Side-chain swaps in a nanobody designed against a Gemmatimonadetes thioesterase family protein

The target was a thioesterase family protein from Gemmatimonadetes. The site lay mainly on its beta strands and adjoining loops.

Target sequence: MAHEFTYTRRVEFADTDAAGVAHFASFFRFMEEAEHAFYRSLGSSAYRIEEDRVEGMPRVSVSCDYLSPVRYDDELAVHIVVREKTAKAIGYEVRFDRLGGAEPVTVARGAMKVVHVTRGHGVRDWTVTELPAALLERIEVAPEPDPGPRHGGAA

Starting nanobody sequence: QVQLQESGGGLVQPGGSLRLSCAASGFTLSNFLLSWVRQAPGEGREWVSVIAGNTGTTYYVDSVKGRFTIARDNVKNTLYLLMDSLKSDDTAVYYCAKIRGGASPSGRYYWGQGTQVTVSS

Computed backbone of the complex, before any changes:
């Protein structure tokens, strides 16, 4: 059962404003990239065209709090954790760490919720439906971690 | 259940070498950011090296650059720290660390139990 995933990517020029700082809206794309990479790691996909239907995983809510800027050519680790799961939806917490020094530095925190939808070919409207079998069977809500012998809850 | 088990520490003379291992279970190592962190007696934790999961990009604290190498074996699900040209300043307990996701302020990492490295003449 999977409940967390880390996706690493570099801040590219297209992600930045004129000052070379990542635009706030780019972080929502980074979240989506991490989410889709998570599904691929489980043998699934966020969007599929099947013989009898089309399937998607639209975001129904998203948020991000920004702690420090990131710049062109910085490398980011995007950590996602499953905090909610129903038969039809998944909710994530997200953390963004800037790499480059020895210690990763948290630069932003966020959240997103997605639902699974389908429609028939030629059908205009989408219906919220059960998650694909791979996701439904393989994704779990993250457990509260044990602190371990040498570590409590401190950062 | 995430578990990390370090091994390979010991007593070594200055200029010597060691290879630390961290056997991981409960997760696929290449899907996450992994770190080596050390703590000398009476001191805070110091990040030594990081390897990024999907890119394999590595980072080092300046004091170990050119001497230490972080590596992983995805088949054995094991992280390594190859340590060369050891100095007395490298004496510490070495931990392997896996980052916890999410925005929670409590606990940012899973830690192993640590392995002692002692560099003395």
């Amino acid at each position: 059962m999977a409940h967390e995933f880390t996706y690493t990517r570099r801040v590219e020029f297209a992600d930045t404003d004129a000052a070379g700082v990542a635009h706030f809206a780019s972080f929502f794309r980074f979240m989506e990239e991490a989410e889709h990479a998570f599904y691929r790691s489980l043998g699934s996909s966020a969007y599929r065209i099947e013989e009898d239907r089309v399937e998607g995983m639209p975001r129904v809510s998203v948020s991000c709090d920004y702690l420090s800027p990131v710049r062109y050519d910085d490398e980011l680790a995007v950590h996602i954790v499953v905090r909610e799961k129903t038969a039809k939806a998944i909710g994530y917490e997200v953390r963004f760490d800037r790499l480059g020094g020895a210690e990763p530095v948290t630069v932003a925190r966020g959240a997103m919720k997605v639902v699974h939808v389908t429609r028939g070919h030629g059908v205009r409207d989408w219906t919220v439906t059960e998650l694909p079998a791979a996701l439904l069977e393989r994704i779990e809500v993250a457990p509260e971690p044990d602190p371990g012998p040498r570590h409590g809850g401190a950062a | 259940q995430v578990q990390l088990q370090e091994s390979g520490g010991g007593l070594v003379q200055p200029g010597g070498s060691l290879r630390l291992s961290c056997a991981a279970s409960g997760f696929t190592l290449s899907n996450f950011l992994l770190s080596w962190v050390r703590q000398a007696p009476g001191e805070g934790r110091e990040w030594v090296s990081v390897i990024a999961g999907n890119t394999g990009t590595t980072y080092y604290v300046d004091s170990v650059k050119g001497r230490f190498t972080i590596a992983r074996d995805n088949v054995k699900n094991t992280l390594y720290l190859l340590m060369d040209s050891l100095k007395s300043d490298d004496t510490a307990v070495y931990y392997c660390a896996k980052i916890r996701g999410g925005a929670s302020p409590s606990g940012r990492y899973y830690w192993g139990q640590g392995t002692q490295v002692t560099v003395s003449s």

All structures and outcomes were computed rather than measured, and real binding may differ. Numbering ran sequentially along each chain, without an antibody scheme. Swaps were made in the incumbent, the best binder so far, and carried forward only where stated.

The first design swapped T to F at position 57 in CDR2, where threonine lay against target E75. Predicted affinity was about the same. The ring touched target E75 and L99, but binder T55 and Y59 lost their hydrogen bonds to that glutamate, perhaps cancelling any gain.

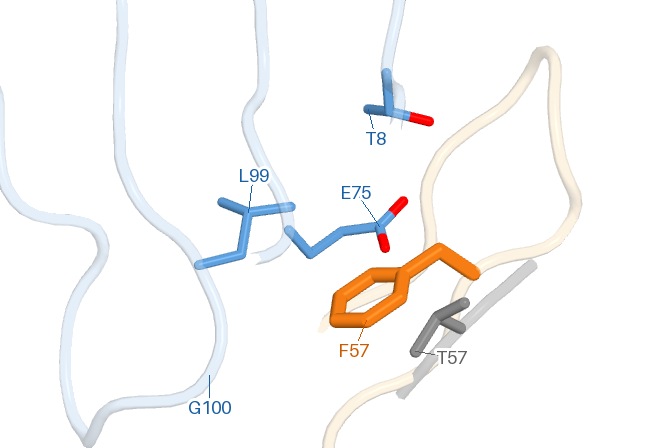
T to F at position 57 (old side chain gray, new orange), with target T8, E75, L99 and G100 in blue. Only one of the repeated predictions is pictured each time, with dashes for its possible hydrogen bonds; some don't hold up in repeat predictions, and the text doesn't count them.

In CDR3, A to F at position 103 replaced an alanine that touched target R109 and made a backbone hydrogen bond to target E93. Predicted affinity was higher, and this design became the incumbent. Phenylalanine rested against target V94, R95 and R109, suggesting that its longer reach covered the strands better.

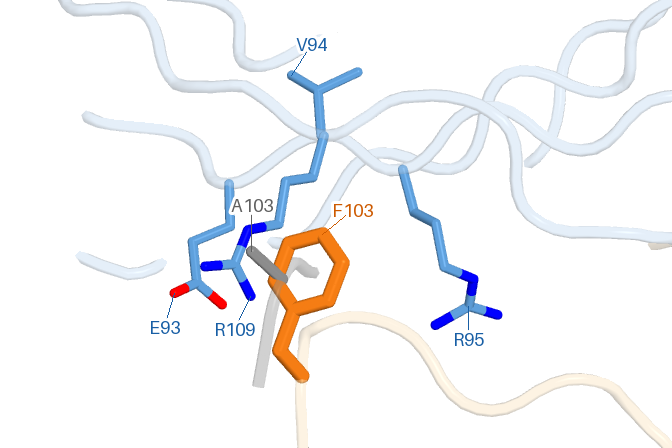
A to F at position 103, with target E93, V94, R95 and R109.

One design combined I to L at position 99 with G to L at position 102, both in CDR3. Isoleucine had touched target H79 and R95, and glycine had made a backbone hydrogen bond to the latter. The pair came out behind in the prediction. Binder L99 kept the same partners, while L102 met target V81 and E93 without the hydrogen bond. That loss may have mattered, but neither swap was tested alone.

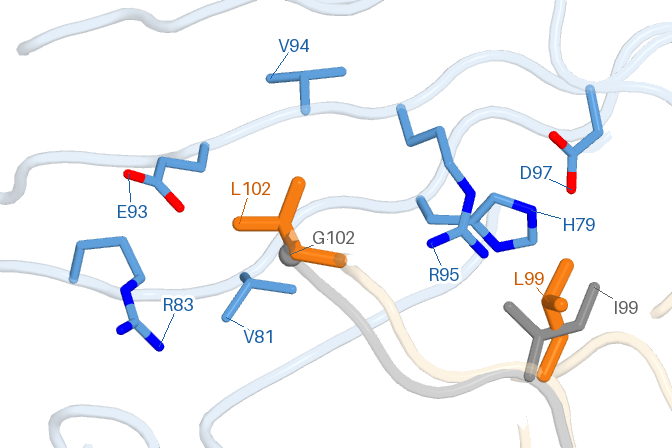
I to L at position 99 and G to L at position 102, with target H79, V81, E93 and R95.

S to P at position 106 changed a CDR3 serine that only grazed target P145. The swap was predicted to be tolerated, without gain. Proline made no lasting target contact, consistent with a peripheral position.

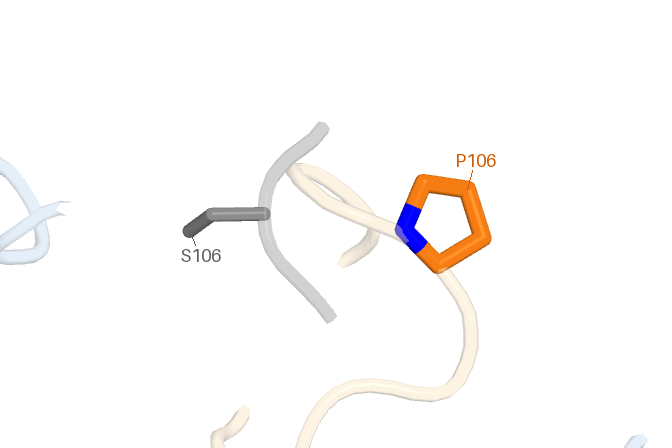
S to P at position 106, with the old binder overlaid on the new pose and no target residue near enough to draw.

R to E at position 100 reversed the charge of a CDR3 residue that made a backbone hydrogen bond to target R95 and also bonded to the backbone of target D146. Predicted affinity was far lower. The binder could not be placed reliably, so repulsion from nearby acidic target residues remained only a possible explanation.

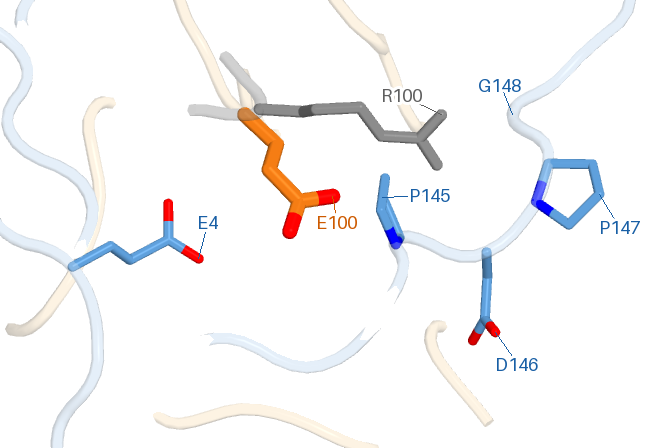
R to E at position 100, with target E4, P145, D146 and P147.

F to L at position 103 exchanged the ring lying against target V94, R95 and R109 for a branched side chain. The modelled interface deteriorated. Leucine touched target E93, R95 and R109, but its shorter reach may have fitted this surface less well.

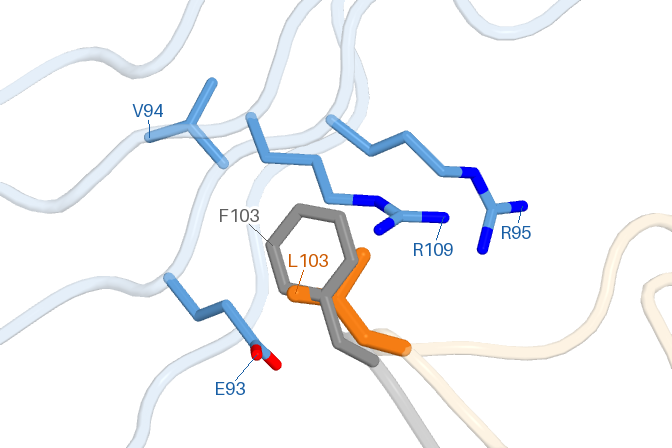
F to L at position 103, with target E93, V94, R95 and R109.

In CDR1, N to T at position 31 altered a residue that leaned on target F5 and shared a backbone-to-backbone hydrogen bond with target T6. This was predicted to be damaging. No dependable arrangement of the complex emerged, leaving no contacts to explain the result.

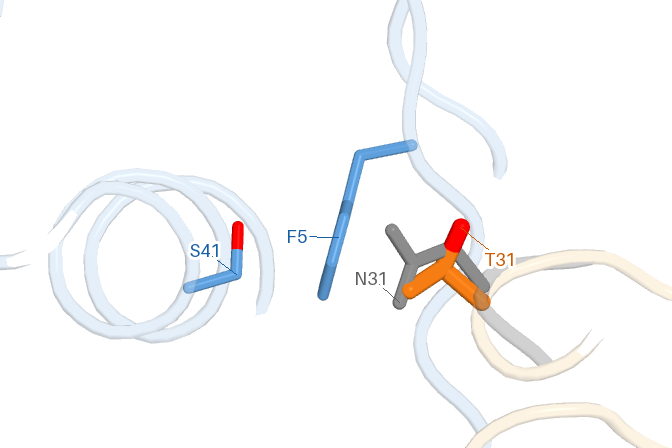
N to T at position 31, with target F5 and S41.

Y to H at position 59 replaced a CDR2 tyrosine that hydrogen-bonded to target E75 and touched target E75, L99 and G100. The design came out ahead in the prediction and became the incumbent. Histidine kept the hydrogen bond and both loop contacts, and binder T55 gained a bond to target T8, although binder V50 and R100 lost contacts. The smaller ring may have let CDR2 settle more favorably.

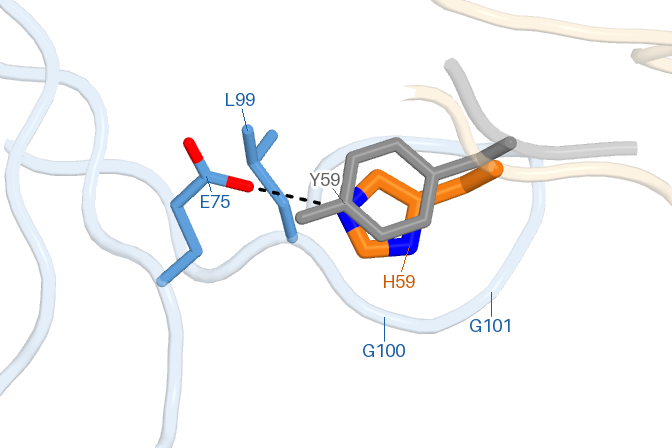
Y to H at position 59, with target E75, L99 and G100.

G to P at position 101 changed a CDR3 glycine whose backbone hydrogen-bonded to target E4. Predicted affinity was essentially unchanged. Proline instead lay against target E4 and H79, apparently an even trade.

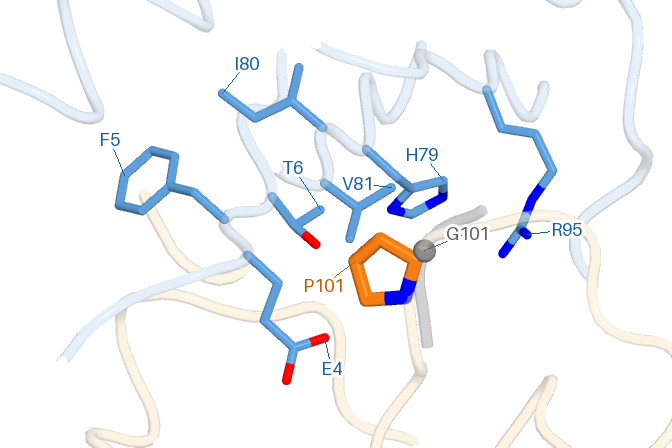
G to P at position 101, with target E4, H79 and R95.

Another design paired G to P at position 101 with S to Y at position 104, replacing the glycine bonded to target E4 and a CDR3 serine that brushed target P145. The modelled interface improved, and both swaps entered the incumbent. Proline touched target E4 and H79 and made a backbone hydrogen bond to target R95. Tyrosine hydrogen-bonded to target E4, and binder R108 gained a salt bridge with target D97. Since proline alone had been neutral, tyrosine probably supplied the gain, possibly with proline's help.

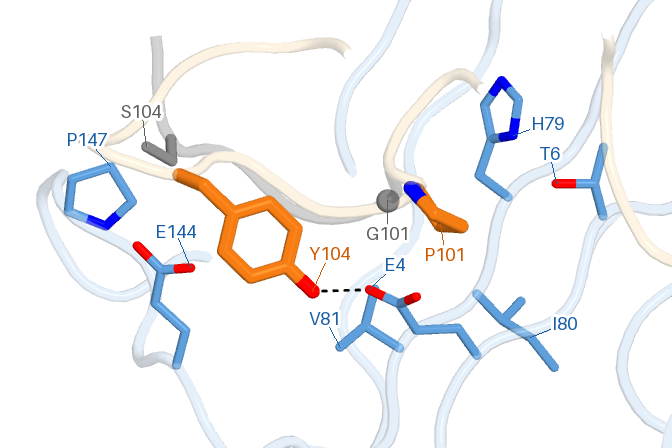
G to P at position 101 and S to Y at position 104, with target E4, H79, E144 and P147.

P to A at position 105 altered a CDR3 residue that skimmed target P145 and P147. The design came out level in the prediction. Alanine only brushed target E144 and P147, suggesting that neither side chain contributed much.

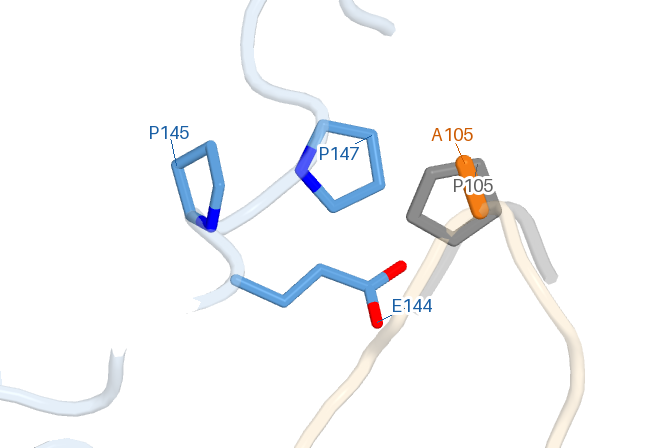
P to A at position 105, with target E144, P145 and P147.

R to L at position 108 replaced a CDR3 arginine that sat near the like-charged target R95, formed a salt bridge with target D97 and hydrogen-bonded to target T106. Predicted affinity was lower. Leucine rested on target R95 and made neither polar interaction, so those bonds had probably outweighed any repulsion.

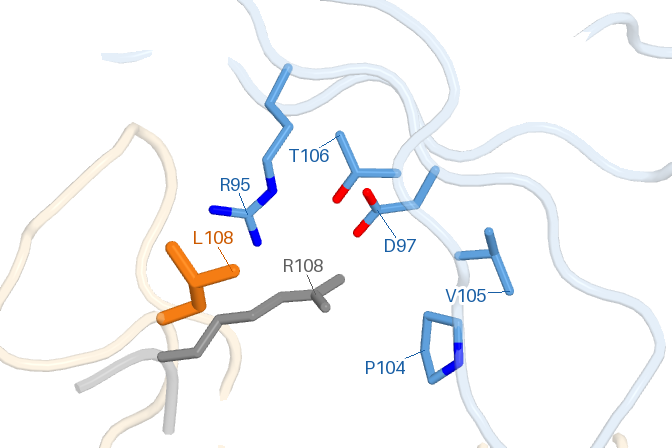
R to L at position 108, with target R95, D97 and T106.

F to N at position 32 changed a CDR1 residue lying against target E4 and F5. The design fell behind in the prediction. Asparagine scarcely reached target E4 and T6, and binder Y104 lost its hydrogen bond to target E4. The ring's bulk likely supported this part of the interface.

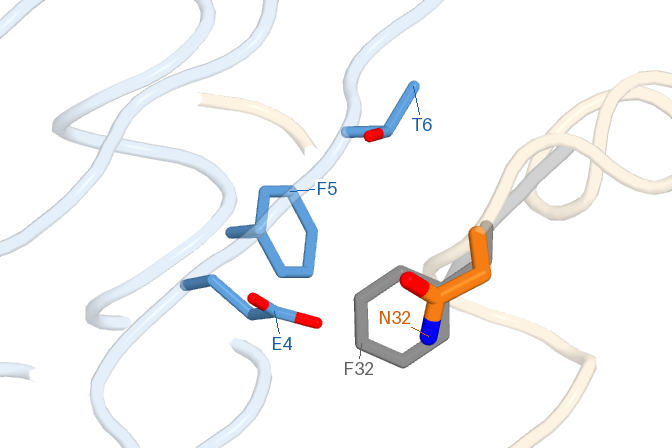
F to N at position 32, with target E4, F5 and T6.

F to M at position 103 replaced the ring that by then touched target E93, R95, T106 and R109. The swap was predicted to be tolerated, and the incumbent stood. Methionine kept only the contact with target R95, so the contacts did not explain the tie, though a long, flexible chain may have substituted for the ring.

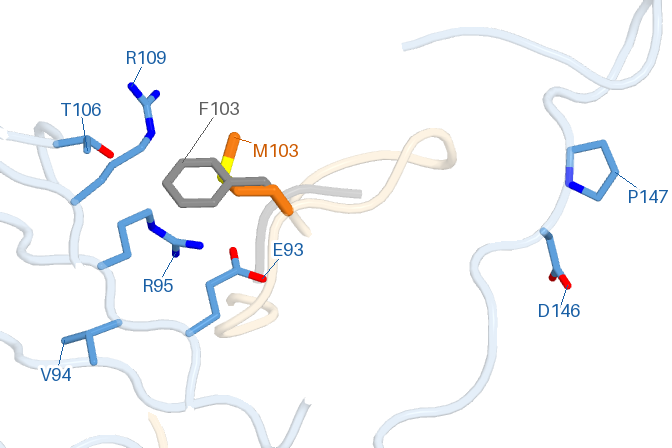
F to M at position 103, with target E93, R95, T106 and R109.

In CDR2, N to V at position 54 changed an asparagine that touched target Y7 and T8 and hydrogen-bonded to the latter's backbone and side chain. The modelled interface deteriorated. Valine merely grazed target F5 and T6, and its side chain's inability to form those bonds was the likely cost.

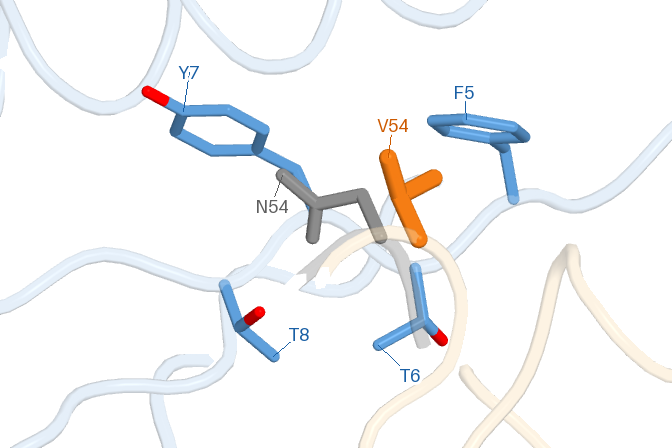
N to V at position 54, with target F5, T6, Y7 and T8.

T to Y at position 55 was combined with Y to A at position 104. The CDR2 threonine had hydrogen-bonded to target T8 and E75, and the CDR3 tyrosine to target E4. The pair was predicted to be severely damaging. Binder Y55 hardly reached target Y7 and T8, and binder A104 had no stable target contact. Lost hydrogen bonds plausibly contributed, but the swaps' effects could not be separated.

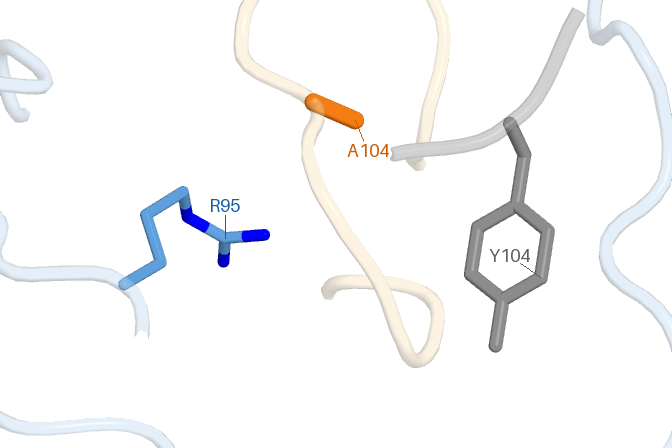
Y to A at position 104, with target R95 and the old binder overlaid on the new pose.

A to Y at position 52 replaced a CDR2 alanine resting on target T8. The design came out far behind in the prediction. Tyrosine touched target T8 and L99 and hydrogen-bonded to target E75, yet binder L33 lost contact with target H79 and L99, and binder N54 with target Y7. The large ring probably displaced its neighbors.

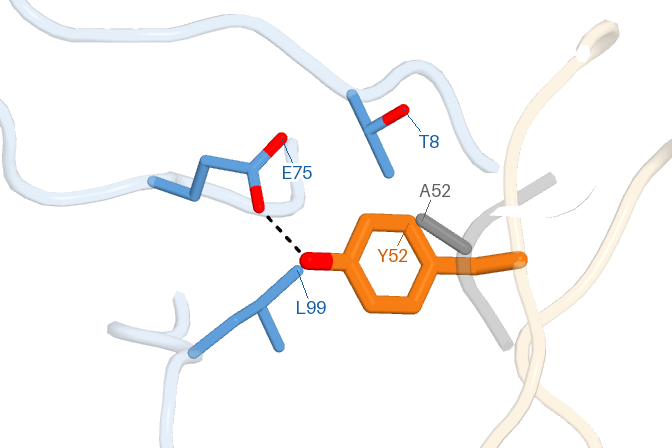
A to Y at position 52, with target T8, E75 and L99.

The best design carried Y to H at position 59, G to P at position 101, A to F at position 103 and S to Y at position 104. It came out far ahead of the start in the prediction, with an interface modelled at moderate confidence.

Final nanobody sequence: QVQLQESGGGLVQPGGSLRLSCAASGFTLSNFLLSWVRQAPGEGREWVSVIAGNTGTTHYVDSVKGRFTIARDNVKNTLYLLMDSLKSDDTAVYYCAKIRPGFYPSGRYYWGQGTQVTVSS

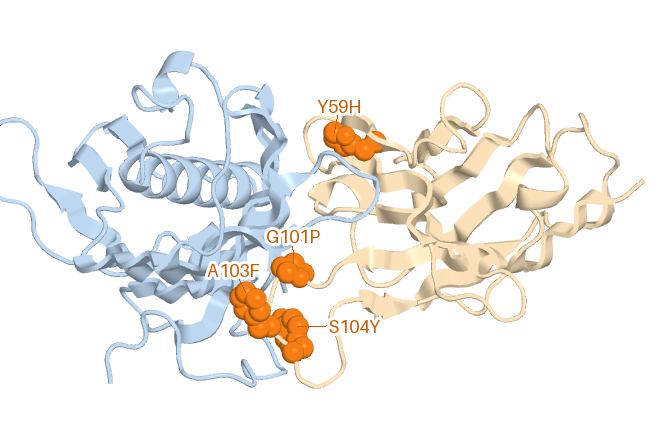
The final complex, with the target pale blue, the binder pale orange and side chains differing from the start as orange spheres.

Overall, the predictions favored a binder that engaged the target's E4 to T8 strand through N31, a bulky F32, a small A52 and hydrogen-bonding N54 and T55, with histidine at position 59 facing target E75. In CDR3, they favored arginines at positions 100 and 108, phenylalanine or methionine at position 103 against target R95, and Y104, alongside P101, bonding to target E4. Binder positions 57, 105 and 106 tolerated the swaps tried. The predictions argued against glutamate at binder position 100, a large ring at 52, threonine at 31, a small polar residue at 32, leucine at 103, and nonpolar replacements at 54 and 108.